The site addressed on the RNA-binding protein Hfq from Armatimonadota posed a mixed chemical problem. It combined β-strand backbone available for hydrogen bonding, aliphatic and aromatic side chains, and an acidic loop residue, all of which a nanobody had to accommodate together. Every structure and outcome described here was predicted by computation, and none was checked by experiment.

Target sequence: MNKGQASIQDVFLNQVRKDNVPVTIYLITGVQLKGFIKGFDAFTIVLDSPGKPTQIVYKHALASVVPARPISLRPEARQPGAEETLGEAAGEGPEAERDE

Starting nanobody: EVQLLESGGGEVQPGGSLRLSCAASGFTFSLPILSWYRQAPGKQREWVSTILPGGVAVYAESVKGRFTISRDNAKNTLYLQMSSLRAEDTAVYYCAAVGRPPPVVIPNDPDYFDYWGQGTLVTVKP

Both chains were numbered sequentially, without an antibody scheme. At the start, the binder's CDR3 lay along a target strand, with Pro103 and Val105 forming main-chain hydrogen bonds to Hfq Tyr58 and Ile56, respectively. In CDR2, Leu52 rested against Hfq Asp41, Val46 and Ile56, and the Gly54 backbone bonded to Hfq Asp41. Each round was compared with the best design up to that point, termed the parent sequence.

In round 1, the CDR2 swap Leu52 to Phe was predicted to be harmful. Leucine had fitted against Hfq Asp41, Val46 and Ile56, whereas the variant could not be placed reliably. A rigid aromatic ring may have been too large for that space.

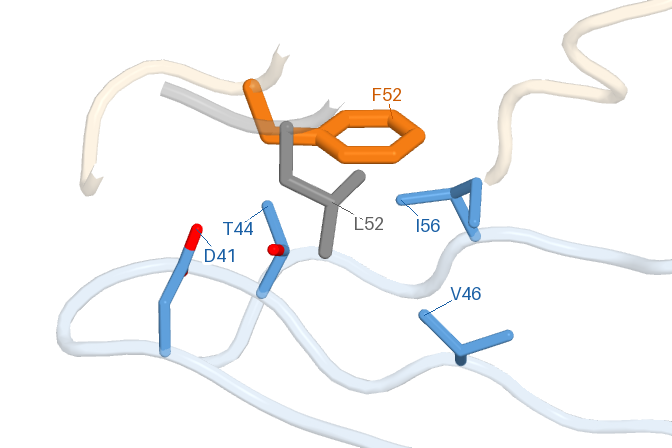
Binder Leu52 to Phe, with the old side chain in gray, the new one in orange, and Hfq Asp41, Thr44, Val46 and Ile56 in blue. Throughout, dashed lines are the polar contacts of just the one model drawn; the text goes by what most predictions agree on, which may be fewer bonds.

Round 2 changed CDR3 Val105 to Gly, and the modelled interaction got weaker. Valine had paired with the backbone of Hfq Ile56; no dependable complex emerged with glycine. Glycine retains the same backbone groups, so the loss probably reflected its flexibility and poor strand-forming tendency.

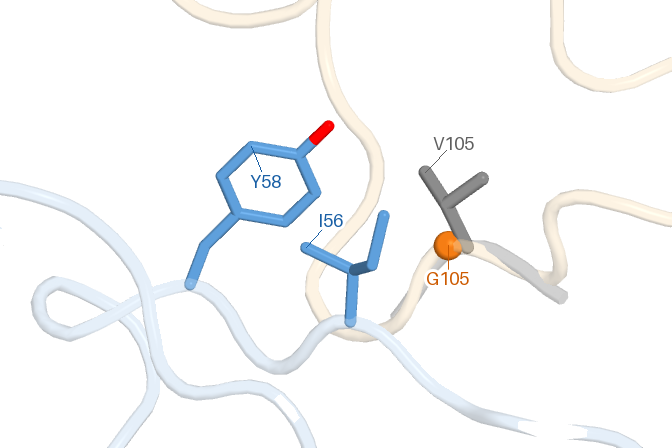
Binder Val105 to Gly, beside Hfq Ile56 and Tyr58.

Round 3 combined Pro102 to Leu with Ile106 to Tyr in CDR3, giving a variant predicted to bind more weakly. The proline had grazed Hfq Tyr58 and the isoleucine had leaned on Hfq Pro53. The new binding geometry was uncertain, and neither swap could be blamed individually.

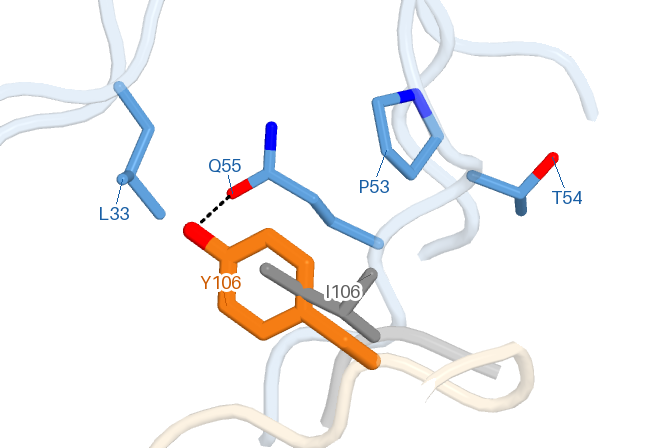
Binder Ile106 to Tyr, with Hfq Leu33, Pro53, Thr54 and Gln55.

In round 4, changing binder Pro53 to Leu strengthened the modelled interaction. This CDR2 proline had only brushed Hfq Asp41 and Thr44, while leucine reached Hfq Phe43. Covering an aromatic ring with a longer nonpolar side chain plausibly explained the gain, and the swap entered the parent sequence.

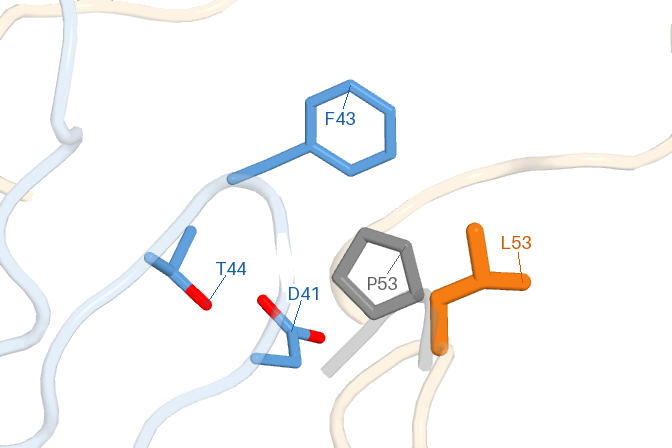
Binder Pro53 to Leu, near Hfq Asp41, Phe43 and Thr44.

With CDR3 Pro107 to Val in round 5, the nanobody was predicted to bind much more tightly. Proline had contacted Hfq Ile56. Valine kept that contact, lay against Hfq Thr54 and formed a main-chain hydrogen bond with it. Proline lacks an amide hydrogen, so replacing it probably let the strand pairing extend. Binder Leu53 also gained a backbone bond to Hfq Asp41, and binder Val104 met Hfq Leu33. The swap was retained.

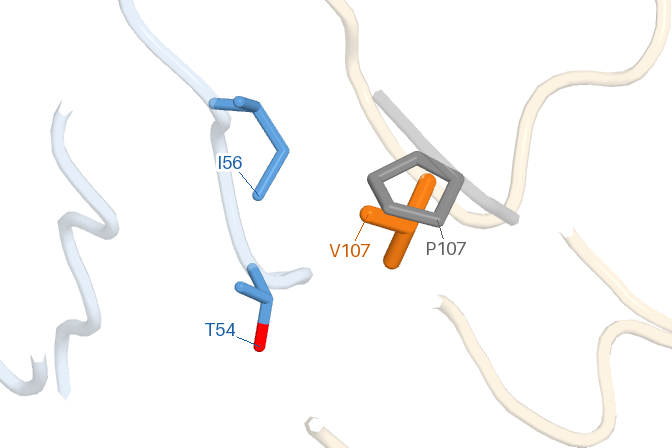
Binder Pro107 to Val, alongside Hfq Thr54 and Ile56.

Round 6 paired Leu31 to Pro in CDR1 with Pro103 to Ala in CDR3; together they were predicted to be helpful, and both were carried forward. Neither residue at position 31 touched the target consistently. Ala103 preserved the backbone bond to Hfq Tyr58 but gave up proline's contact with Hfq Ala61. Binder Pro102 gained a backbone bond to Hfq His60 and binder Leu52 reached Hfq Phe40, while binder Ile33 and Pro101 lost contact with Hfq Tyr58 and His60, respectively. The loops may have settled differently, although neither swap was tested alone.

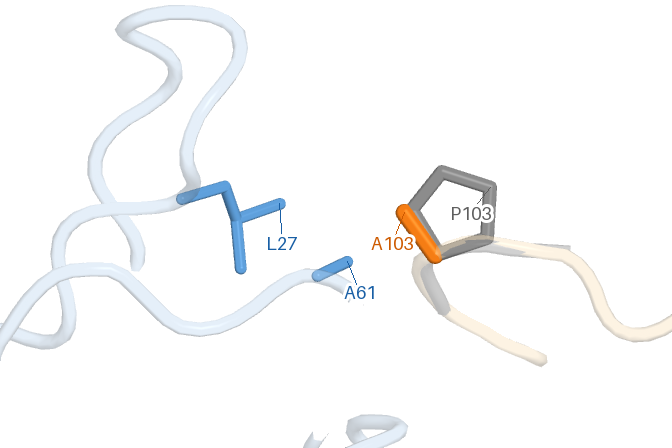
Binder Pro103 to Ala, with Hfq Leu27 and Ala61.

Binder Leu52 to Ile, in round 7, was predicted to be harmless but no improvement, and was not adopted. Both isomers contacted Hfq Phe40, Asp41, Val46 and Ile56, and added contacts elsewhere brought no evident benefit. Taken with the phenylalanine result, this suggested a preference for a medium-sized aliphatic side chain.

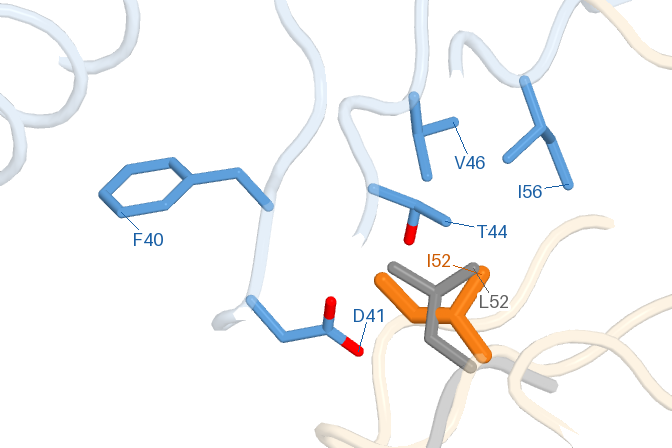
Binder Leu52 to Ile, among Hfq Phe40, Asp41, Thr44, Val46 and Ile56.

Round 8 changed CDR2 Val58 to Thr and left the modelled interaction about as strong. Valine had rested on Hfq Thr54, which the similarly shaped but more polar threonine only skimmed. That contact apparently contributed little, and valine stayed.

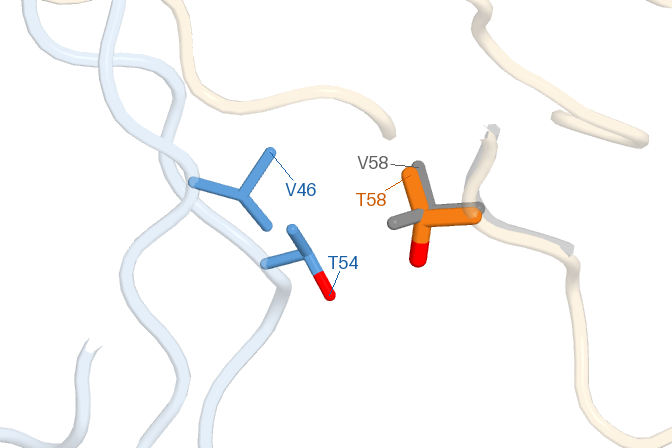
Binder Val58 to Thr, near Hfq Val46 and Thr54.

In round 9, CDR3 Asn108 to Trp was predicted to be very harmful. Asparagine had contacted Hfq Pro53, and tryptophan added Hfq Lys52. Binder Ile33 regained Hfq Tyr58, while binder Leu52 lost Hfq Phe40. These modest shifts did not explain so large a penalty.

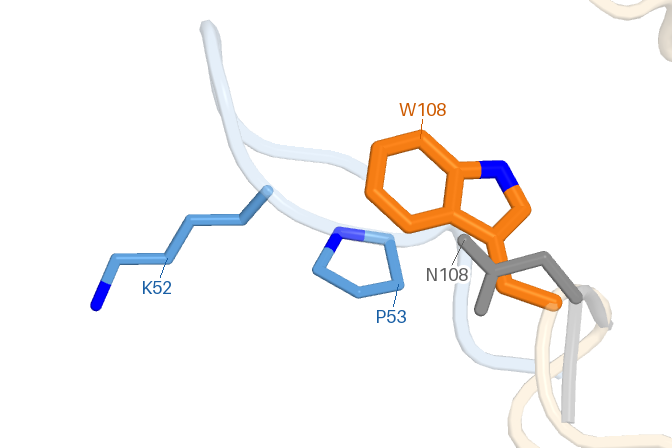
Binder Asn108 to Trp, beside Hfq Lys52 and Pro53.

Round 10 introduced binder Val105 to Glu, and the modelled interaction became far weaker. In the parent sequence, valine bonded to the Hfq Ile56 backbone and lay against Hfq Tyr58; the variant had no trustworthy placement. Partly burying a charge beside these largely nonpolar residues was probably costly.

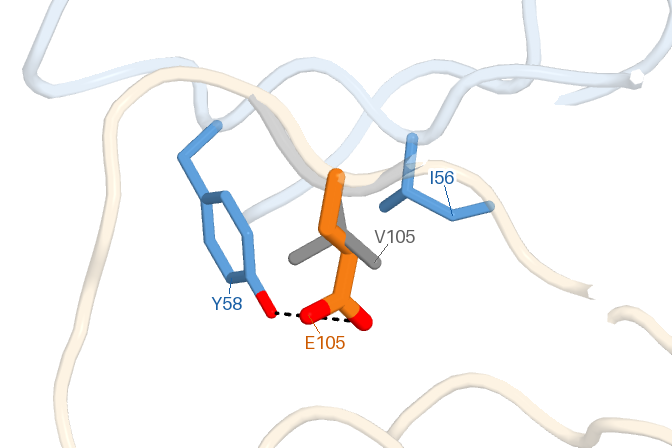
Binder Val105 to Glu, with Hfq Ile56 and Tyr58.

The round 11 variant, binder Val58 to Tyr, was predicted to bind much more weakly. Valine had sat against Hfq Thr54, but with tyrosine the arrangement of the complex was unresolved. Because threonine had been tolerated, bulk was a likelier cause than the hydroxyl group.

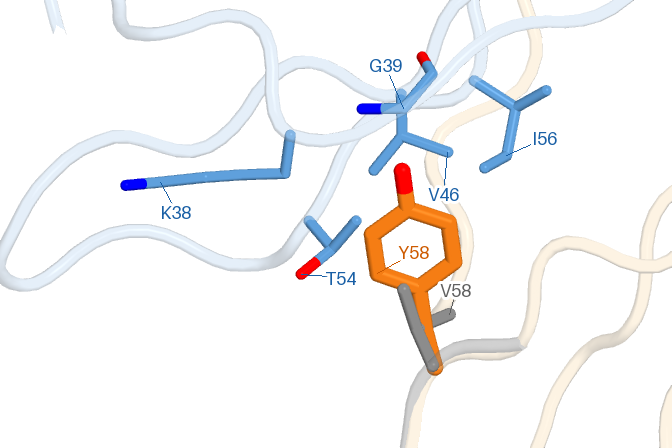
Binder Val58 to Tyr, with the variant superimposed on the earlier design's pose, near Hfq Lys38, Gly39, Val46, Thr54 and Ile56.

In round 12, CDR1 Pro32 to Met made essentially no difference to predicted binding. Methionine kept proline's contact with Hfq Tyr58 and also reached Hfq Phe43. The cost of ordering a flexible side chain may have offset the added packing, and the parent sequence kept proline.

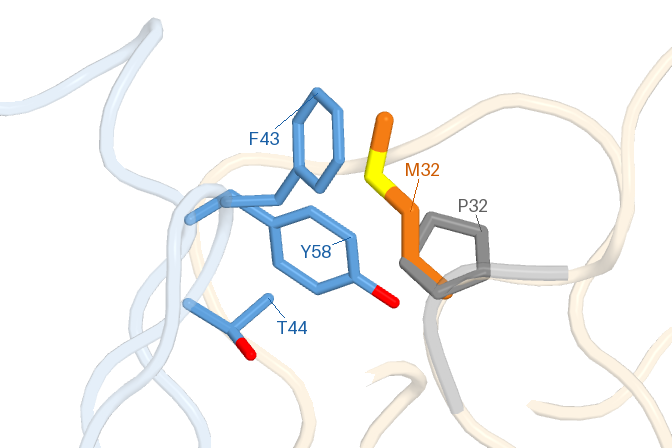
Binder Pro32 to Met, with the old binder superimposed on the new pose, near Hfq Phe43, Thr44 and Tyr58.

Binder Val105 to Tyr, in round 13, greatly weakened the modelled interaction. The backbone bond to Hfq Ile56 survived, but side-chain packing moved from Hfq Tyr58 to Ile56. Among other rearrangements, binder Leu52 exchanged Hfq Phe40 and Asp41 for Thr44. Together with glycine and glutamate, tyrosine suggested that this strand position suited a compact, nonpolar, β-branched residue.

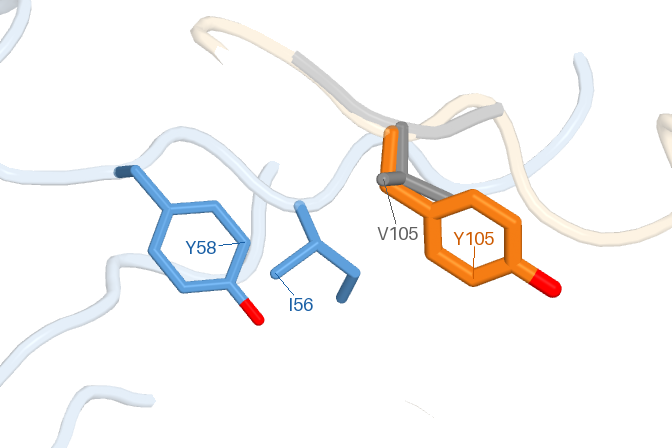
Binder Val105 to Tyr, alongside Hfq Ile56 and Tyr58.

Round 14 joined binder Leu53 to Asp with Ala103 to Gly, a combination predicted to be strongly harmful. Aspartate lost leucine's contact with Hfq Phe43 and its backbone bond to Hfq Asp41. Gly103 still paired with Hfq Tyr58, although binder Pro102 no longer bonded to Hfq His60. Repulsion between the aspartates and a looser CDR3 were both plausible causes, and could not be separated.

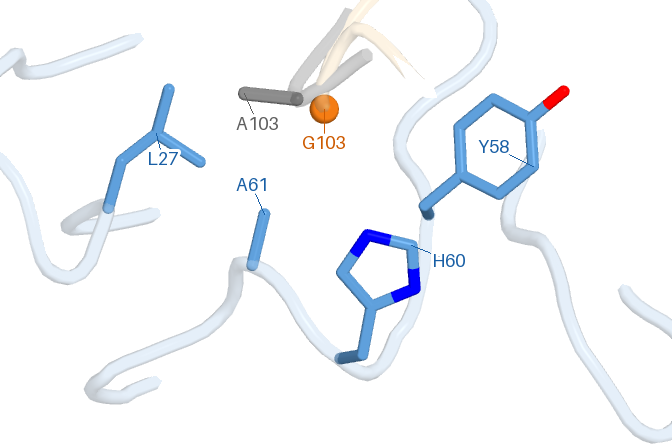
Binder Ala103 to Gly, with Hfq Leu27, Tyr58, His60 and Ala61.

In round 15, binder Val107 to Leu was predicted to be neutral, so valine remained. Leucine preserved the main-chain bond to Hfq Thr54 and the packing against Hfq Thr54 and Ile56, although binder Val58 lost its target contact. This supported the idea that an available backbone amide mattered more here than exact side-chain shape.

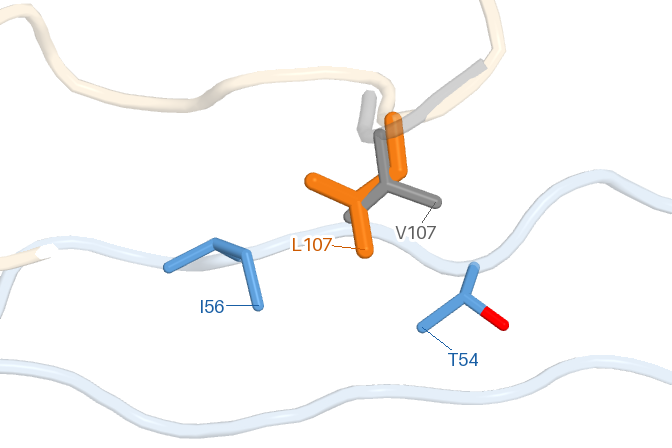
Binder Val107 to Leu, with the old binder superimposed on the new pose, beside Hfq Thr54 and Ile56.

Round 16 changed binder Pro102 to Val and Ile106 to Phe, and the variant was predicted to bind far more weakly. Val102 still touched Hfq Tyr58 but lacked the bond to Hfq His60, while Phe106 contacted Hfq Gln55 instead of Pro53. As in round 3, either losing proline's rigidity or adding an aromatic ring could have been responsible.

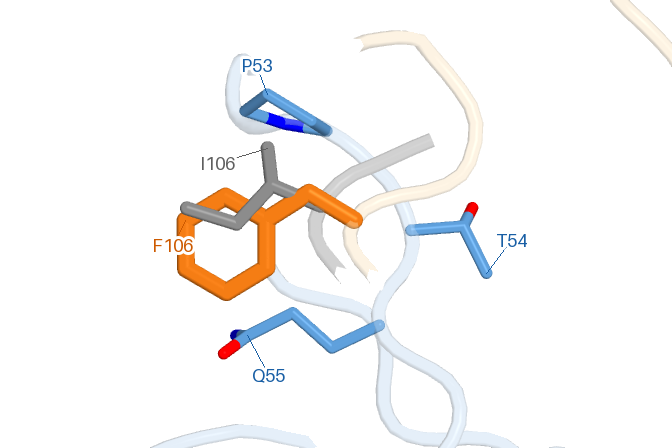
Binder Ile106 to Phe, near Hfq Pro53, Thr54 and Gln55.

The best design overall was that of round 6, carrying Leu31 to Pro, Pro53 to Leu, Pro103 to Ala and Pro107 to Val. It was predicted to bind much more tightly than the starting nanobody, and its interface was modelled with confidence.

Final nanobody: EVQLLESGGGEVQPGGSLRLSCAASGFTFSPPILSWYRQAPGKQREWVSTILLGGVAVYAESVKGRFTISRDNAKNTLYLQMSSLRAEDTAVYYCAAVGRPPAVVIVNDPDYFDYWGQGTLVTVKP

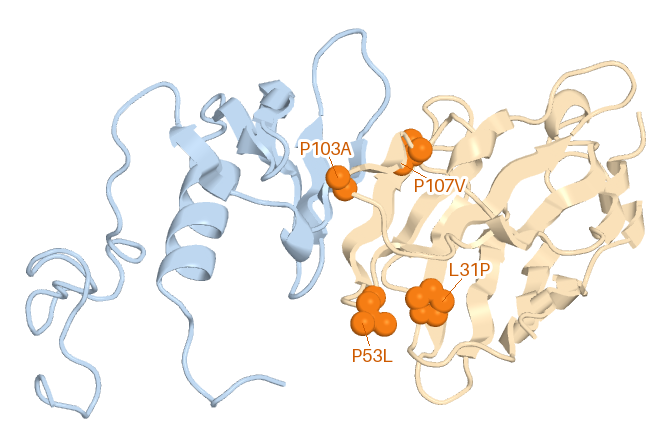
The whole final complex, with Hfq in pale blue, the binder in pale orange, and side chains that differ from the start as orange spheres.

Overall, the predictions favored a CDR3 that paired with the target strand, using the backbones of binder positions 103, 105 and 107 against Hfq Tyr58, Ile56 and Thr54. Valine was preferred at 105, and either valine or leucine served at 107, where replacing proline gave the largest gain. In CDR2, they favored leucine or isoleucine at 52, leucine at 53 to cover Hfq Phe43, and a small residue such as valine or threonine at 58.

The predictions argued against aromatic replacements at binder positions 52, 58, 105 and 108, and against glycine or glutamate at 105. Evidence from paired swaps alone also discouraged aspartate at 53 with glycine at 103, and replacing Pro102 while making position 106 aromatic. Extra contacts did not by themselves improve predicted binding, which was best with extended backbone pairing supported by aliphatic side chains of modest size.